# Changing an antibody against inosine monophosphate dehydrogenase

The surface this antibody covers is mostly helical, with leucines, methionines and a tyrosine lying among charged side chains. It belongs to inosine 5'-monophosphate dehydrogenase from Planctomycetota, and the sequence used here may be just one domain of the enzyme. All structures and binding effects below are computed, not measured in a laboratory.

The target: MKMGLYENMRTETVGRLALRDPVVVQENATIRDAVTAMRKNKLGCAIVLDRNRVPQGLFPESELTQLLSKNSAVVNEPISKHLKKDWPTVKITDPIARVLDALESRNVRFLIVVNEDGQLAGLTGQKGLMEYVAEHFPGQVNVQRIGGNPYPVDREGA

The starting antibody Fv: VH: QVELVQSGAEVKKPGESLKISCKGSGYLSNFQLVGWVRQAPGKGLEWMGEIWLISSETEYSPSFQGQVTISADKSISTAYLQWSSLKASDTAMYYCARIYFHTGRFAYWGQGTLVTVSS VL: DIALTQPASVSGSPGQSITISCTGTSSDIGNGMYLSWYQQHPGKAPKLMIYEASKRPSGVSNRFSGSKSGNTASLTISGLQAEDEADYYCSSYSSSLKVVVFGGGTKLTVL

Backbone model:
Amino acid sequence: MKMGLYENMRTETVGRLALRDPVVVQENATIRDAVTAMRKNKLGCAIVLDRNRVPQGLFPESELTQLLSKNSAVVNEPISKHLKKDWPTVKITDPIARVLDALESRNVRFLIVVNEDGQLAGLTGQKGLMEYVAEHFPGQVNVQRIGGNPYPVDREGA
Amino acid sequence: QVELVQSGAEVKKPGESLKISCKGSGYLSNFQLVGWVRQAPGKGLEWMGEIWLISSETEYSPSFQGQVTISADKSISTAYLQWSSLKASDTAMYYCARIYFHTGRFAYWGQGTLVTVSS
Amino acid sequence: DIALTQPASVSGSPGQSITISCTGTSSDIGNGMYLSWYQQHPGKAPKLMIYEASKRPSGVSNRFSGSKSGNTASLTISGLQAEDEADYYCSSYSSSLKVVVFGGGTKLTVL
């Protein structure tokens, strides 16, 4: 029996989604530390954690670009002064429906995922959702990058 | 910002086919759950059904199952409502709306497509 | 069969408060998670006013409030204004019918 759209999205949890590992830095890091970590891992943001691994905020590459255009010495400042503290976050036990609605309503490419204790578990976004759709609706996945083929034929890693 | 733009008004005769469209915009438009709502002249709102664009999964109201076809072209973020043979009783305003999965709310509405079916 | 029952019309004078009811079964109303209210002026698309029984979207006046008691939801409009004259619909997901349902609608007249 096929589950209804509302039922499936409300009962399946974020833990069913493929999560991405973010770049992380500690609260007492400088912007230079975050930039170094982001460049080494070729990622466009860093998640700032406290000592209990609870996310305190996010530092996106776009913020770095803006700050450097005004003052190149900013890289020596504490990253804690430059965080996006209200970045959308979900629990790994939340229904997938929250991810779908949050990405659209908050106009963000990804969400922070935390465990039951509020500790970082990963990131989720469009890629994890597409993989979930492919698993549950294999004949209907839209392959946006490859000529309209309903199945991914040239999928890259990451 | 979510925006839903519907195709223009239609004047048709009984027995003709018709396909009207609802194009979504904004970030992740292909992940939209889009519903269709009918409003006959002077009457209330009736949920006809819905489609999740990325999967093409549909749900129909029992009152409209078999009476219309809901479909999508996710390459252009567009949902469709289609009749194979129109009746005079199909004369109505047809709205599409963006539905949020978590709460089921109709958060954003298209401008409506007036369909008039008369001899 | 209509799952959500609303009065056909209500009226009030400017400055008064009015309440519109929406009654269904427990499977239609549930805990109010899927319960929403829509305002529709003539010739225009509906507008979301209340969701999750009592939450207001950004941009909706705090004169509009929603509540639920048992199987009855209520939309309350305080400080009634001429511009509030419209049709009002409740909506919910019915777990027994497994479909979205709208109430029959209520015409609000401001006298």

Numbering runs sequentially along each chain rather than following an antibody scheme, and antibody residues are marked heavy or light. Each trial is compared with the current lead, the best design so far. Initially that is the starting Fv, which has no reliable predicted position on the target.

## Heavy F31A + S56T + T58W

Heavy F31 sits in CDR-H1 and heavy S56 and T58 in CDR-H2, none with known contacts. Which binds more strongly, this variant or the current lead? The lead does, in the prediction. One aromatic ring goes and another arrives, but their effects cannot be separated.

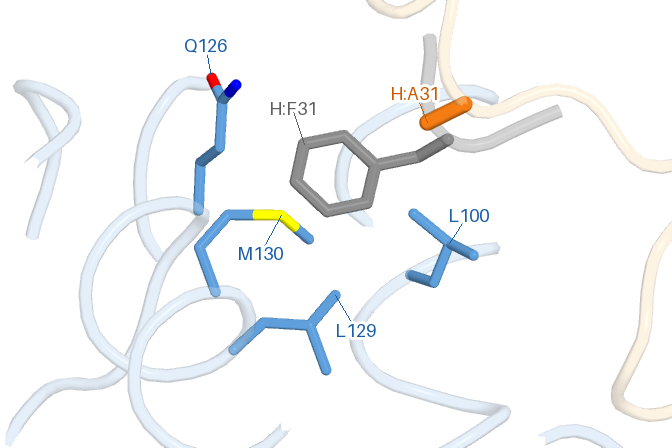
Heavy F31A near target L100, Q126, L129 and M130, with the old side chain gray, the new one orange and target residues blue. The close-ups each come from a single predicted structure, whose polar contacts are dashed; only those that persist from model to model count as bonds in the text.

## Heavy Y27D

Heavy Y27, in CDR-H1, has no established partner. Is aspartate a gain, a loss or neither? A predicted loss. A broad ring becomes a short acid, though no dependable structure shows why that matters.

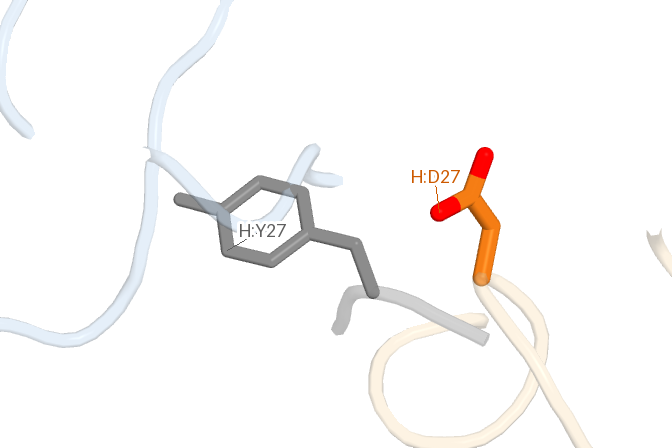
Heavy Y27D, with the old binder overlaid on the new pose and no target residue close enough to draw.

## Heavy S55D + heavy I99A + light Y34F

These changes fall in CDR-H2, CDR-H3 and CDR-L1, where the original contacts are uncertain. Do they strengthen the antibody's hold? No, predicted binding weakens. The added charge, the trimmed side chain or the missing hydroxyl could each be responsible.

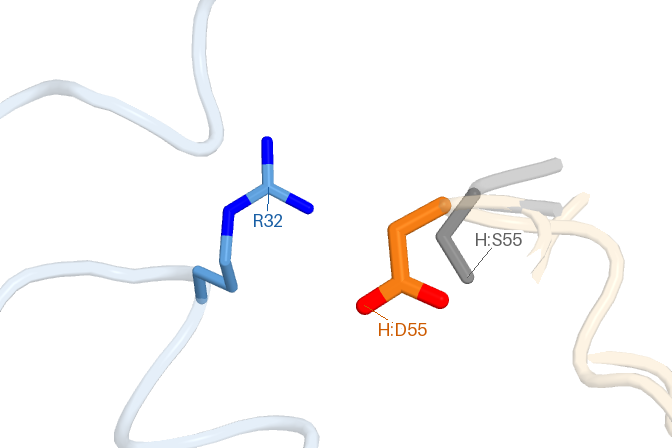
Heavy S55D near target R32, with the old binder overlaid on the new pose.

## Heavy Y27D + L33F + R98N

Heavy Y27 and L33 in CDR-H1 and heavy R98 in CDR-H3 have no assigned contacts. Is this variant predicted to be the better binder? No, it comes out worse. Heavy Y27D also loses alone, so it may contribute here.

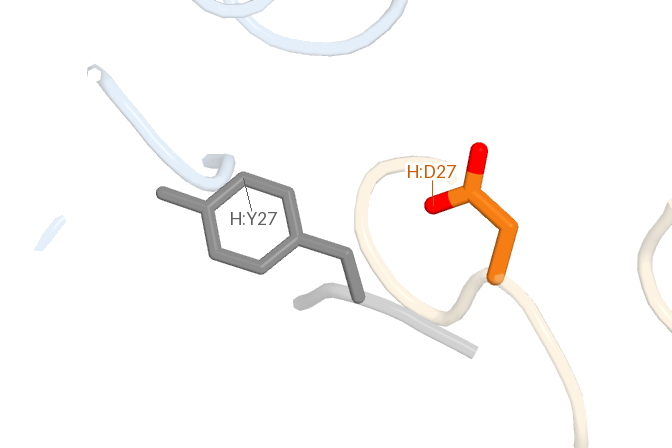
Heavy Y27D, with the old binder superimposed on the new pose and no target residue within drawing range.

## Heavy Y100N

What heavy Y100 touches from CDR-H3 is unclear. Is asparagine worth it? Probably not, as binding is predicted to fall. Asparagine can hydrogen bond but lacks the ring's packing surface, which might be the cost.

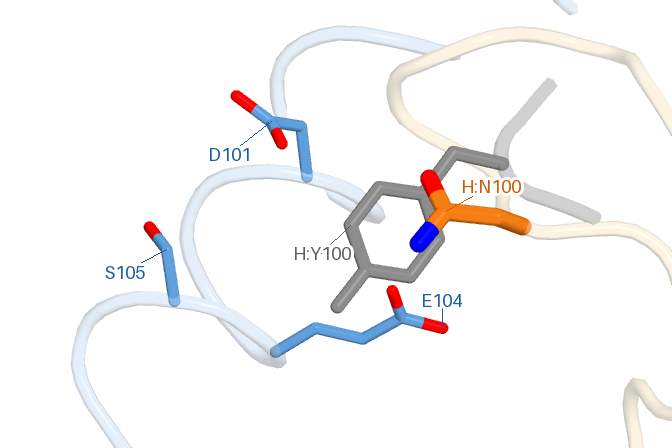
Heavy Y100N beside target D101, E104 and S105.

## Heavy I99V + F101K + G104L

All three positions lie in CDR-H3, their partners unresolved. Does the variant or the current lead bind better? The prediction favors the lead. Size, charge and backbone freedom shift together, leaving the cause open.

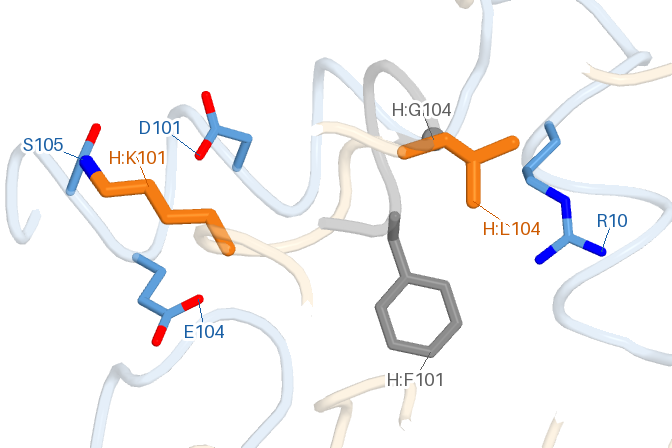
Heavy F101K + G104L near target R10, D101, E104 and S105, with the old binder overlaid on the new pose.

## Heavy L33F

This CDR-H1 change now comes alone, with the leucine's contacts undetermined. Does binding rise, fall or hold? It falls in the model. A rigid ring may fit less easily than leucine, but no trustworthy pose confirms this.

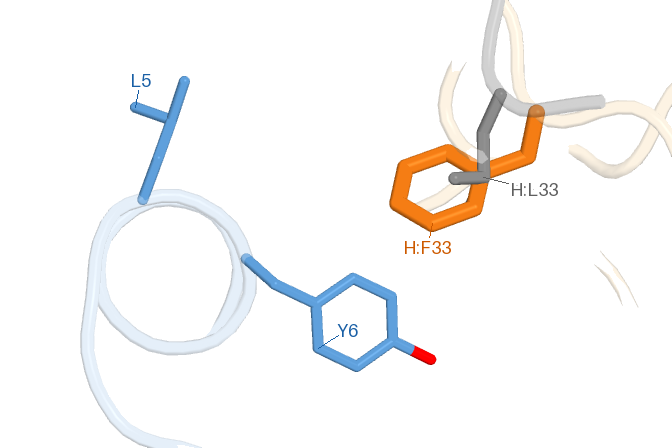
Heavy L33F beside target L5 and Y6.

## Heavy I99N

Heavy I99, near the start of CDR-H3, has no known target partner. Does asparagine tighten binding? No, it is expected to loosen it. A polar group could disturb the loop's own packing, though that is conjecture.

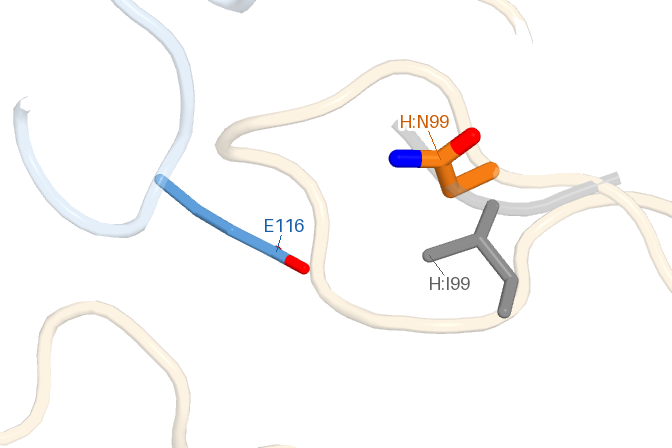
Heavy I99N near target E116, with the old binder overlaid on the new pose.

## Light Y34P

Light Y34, in CDR-L1, cannot be placed reliably against the target. Does proline make a better binder? No, a worse one is predicted. Proline removes both the aromatic side chain and a backbone hydrogen bond donor, and either might matter.

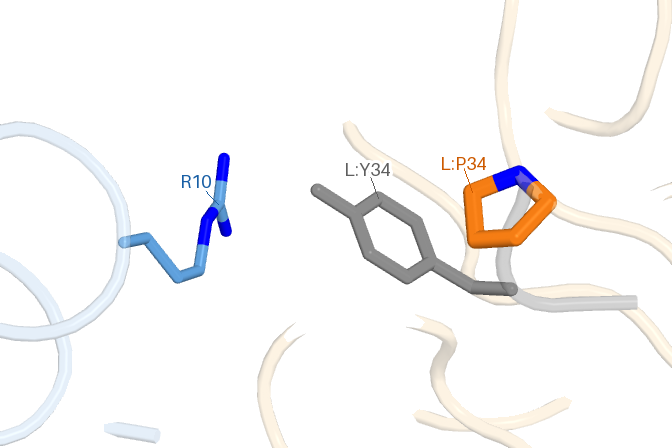
Light Y34P beside target R10.

## Heavy F101L

Heavy F101 lies midway along CDR-H3, its contacts uncertain. Is leucine worth trying? Probably, yes. A gain in binding is predicted, and this variant becomes the current lead.

The antibody now has a credible pose. Heavy L101 nestles against target Y6, M9, A97 and L100, with a backbone hydrogen bond to target D101. Leucine plausibly fits this hydrophobic patch better than a bulky ring. The earlier lysine would suit it poorly too, although that change never came alone.

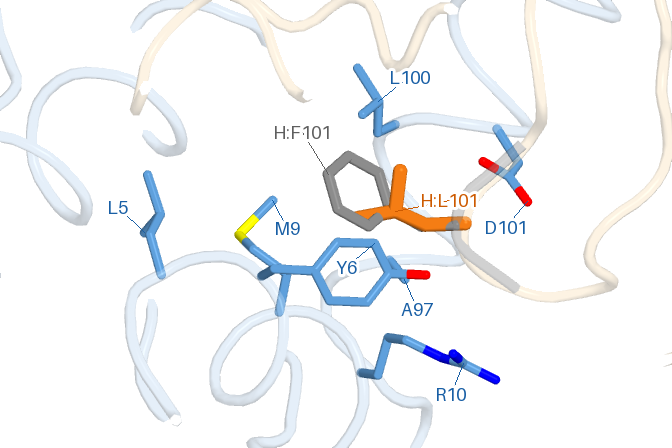
Heavy F101L among target L5, Y6, M9, R10, A97, L100 and D101.

## Heavy Y100L

In the new lead, heavy Y100 lies against target D101, E104 and S105 and hydrogen bonds to the S105 backbone. Which holds the target better, leucine or tyrosine? The lead's tyrosine, by prediction.

Leucine reaches only target D101. Nearby, target R10 gains contact with heavy L101 and loses it with light Y34. A shorter, nonpolar side chain seems a poor match for this acidic stretch of helix.

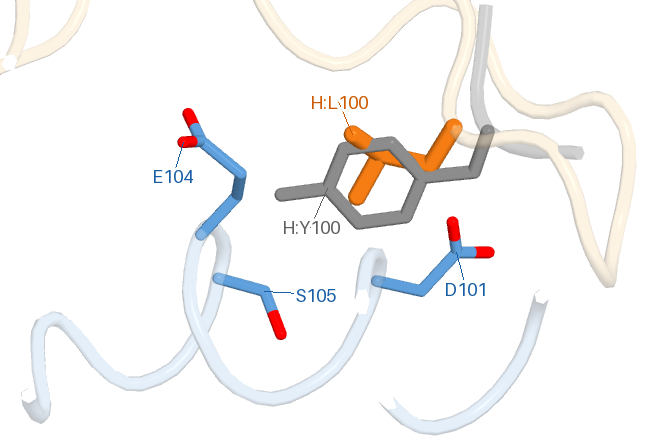
Heavy Y100L beside target D101, E104 and S105.

## Heavy Y100R + light S95E + light K98R

Heavy Y100 covers that same acidic stretch, while light S95 and K98 in CDR-L3 make no lasting contact. Gain, loss or no change? The computed result is a loss.

Heavy R100 forms salt bridges with target D101 and E104, light R98 forms one with target E7, and light E95 just grazes target R10. Some neighbors gain contacts too, but heavy L28 leaves target E104, heavy H102 leaves target P95, and heavy L101 loses its backbone bond to target D101. Those losses may outweigh the new charge pairs.

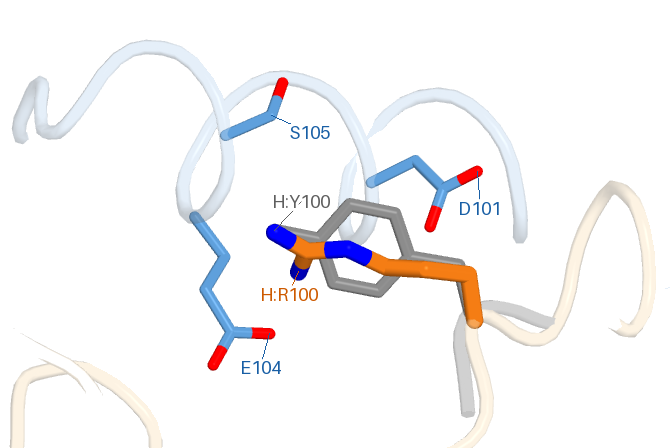
Heavy Y100R beside target D101, E104 and S105.

## Heavy W52F + heavy Y100R + light K98R

Heavy W52 in CDR-H2 rests on target L5, Y6 and M9, heavy Y100 meets the acidic stretch, and light K98 has no steady partner. Does this combination strengthen the hold? Yes, predicted binding improves, and all three changes enter the current lead.

Heavy F52 keeps the tryptophan's partners. Heavy R100 touches target D101 and pairs with E104, while light R98 pairs with target E7. Heavy E57 gains contact with target Y6, and target R10 gains a backbone hydrogen bond with heavy L101 while losing its packing against light Y34.

Both arginines also appear in the previous trial, so the difference could come from the smaller ring at heavy 52, from keeping light S95, or both.

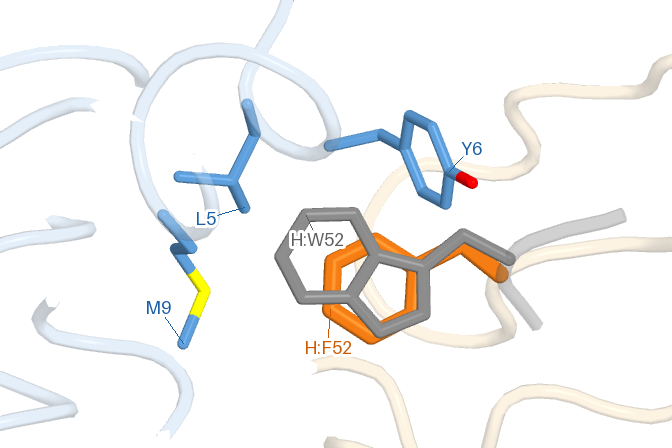
Heavy W52F beside target L5, Y6 and M9.

## Heavy L28V

Heavy L28 in CDR-H1 sits among target L100, L103, E104 and Q126. Is the valine variant predicted to bind better? No, far worse.

Valine retains only target E104, and added packing between that residue and heavy R100 does not compensate. Though still hydrophobic, valine is probably too short to reach the target's leucines.

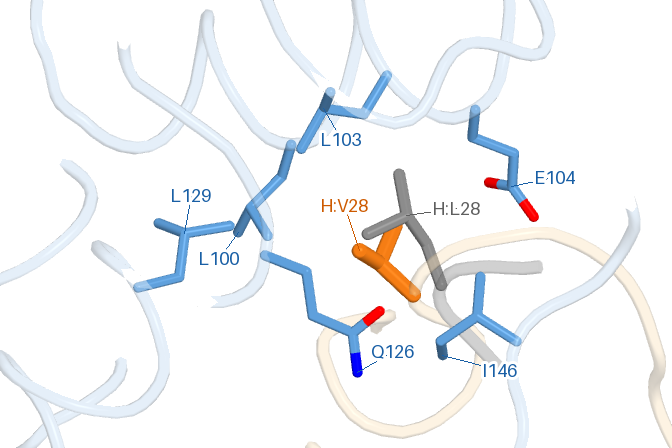
Heavy L28V among target L100, L103, E104, Q126, L129 and I146.

## Heavy I54L

Heavy I54 in CDR-H2 leans on target M130 and V133. Is leucine worth the swap? Probably not, since predicted binding drops.

Leucine keeps target V133 but trades M130 for L5. The two side chains are the same size, so the position of the branch likely decides the fit.

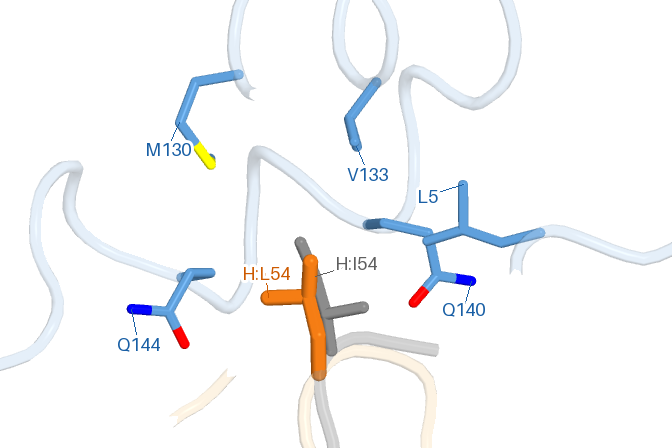
Heavy I54L among target L5, M130, V133, Q140 and Q144.

## Heavy G104R

Heavy G104 in CDR-H3 makes no consistent target contact. Which binds more strongly, the variant or the current lead? The variant is predicted to, and it takes over as lead.

Heavy R104 hydrogen bonds to target Y6. Elsewhere, heavy Y27 meets target V108, heavy R100 packs against target E104, and heavy H102 gains a backbone hydrogen bond with target R10. Arginine's long reach and polar tip may help settle the loop. Leucine, tried here only in combination, has no such tip.

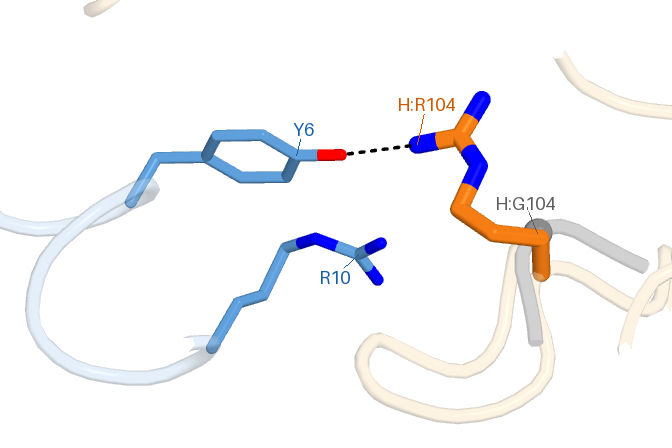
Heavy G104R beside target Y6 and R10.

## Heavy H102F

Heavy H102 in CDR-H3 touches target P95, A97, R98 and D101, with backbone hydrogen bonds to target R10 and D101. Does phenylalanine bring a gain, a loss or no change? Essentially no change is predicted, so the lead keeps histidine.

Phenylalanine preserves the backbone bonds and all the packing except that against target D101, suggesting that either ring can serve.

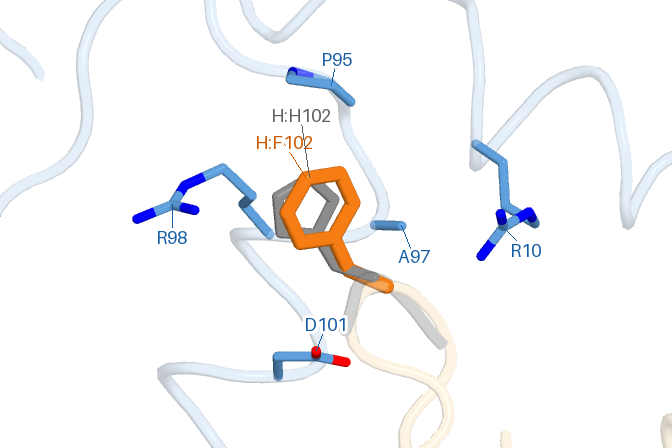
Heavy H102F among target R10, P95, A97, R98 and D101.

## The resulting design

The best design carries heavy W52F + Y100R + F101L + G104R and light K98R. It is predicted to bind far better than the start, with a confidently modelled interface.

Its sequence: VH: QVELVQSGAEVKKPGESLKISCKGSGYLSNFQLVGWVRQAPGKGLEWMGEIFLISSETEYSPSFQGQVTISADKSISTAYLQWSSLKASDTAMYYCARIRLHTRRFAYWGQGTLVTVSS VL: DIALTQPASVSGSPGQSITISCTGTSSDIGNGMYLSWYQQHPGKAPKLMIYEASKRPSGVSNRFSGSKSGNTASLTISGLQAEDEADYYCSSYSSSLRVVVFGGGTKLTVL

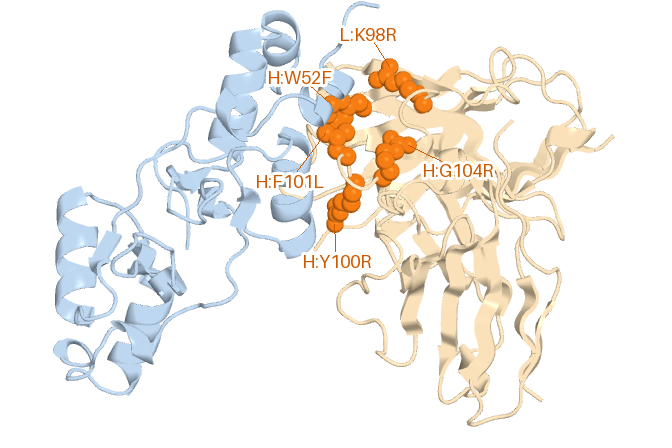
The whole complex, with the target pale blue, the antibody pale orange and side chains that differ from the start as orange spheres.

## What this target wants

The predictions favor a closely fitted hydrophobic center. Leucine at heavy 101 covers target Y6, M9, A97 and L100, leucine at heavy 28 reaches target L100 and L103, and isoleucine at heavy 54 meets target M130 and V133. Phenylalanines at heavy 31 and 52 extend this packing, though neither position is tested alone.

Around that center, the favored design is polar. Arginines at heavy 98 and 100 pair with target E104, heavy R105 with target D101, and light R98 with target E7, although no trial isolates these salt bridges. Arginine at heavy 104, bonded to target Y6, does give a predicted gain by itself. Heavy 101 to 103 make backbone hydrogen bonds with target D101, and heavy 102 accepts histidine or phenylalanine.

The predictions argue most strongly against shortening heavy L28. They also discourage moving the branch of heavy I54, replacing the leucine at heavy 33 or 101 with phenylalanine, and placing short side chains at heavy 100, aspartate at heavy 27 or proline at light 34. Extra salt bridges appear worthwhile only when the surrounding packing and backbone bonds largely survive.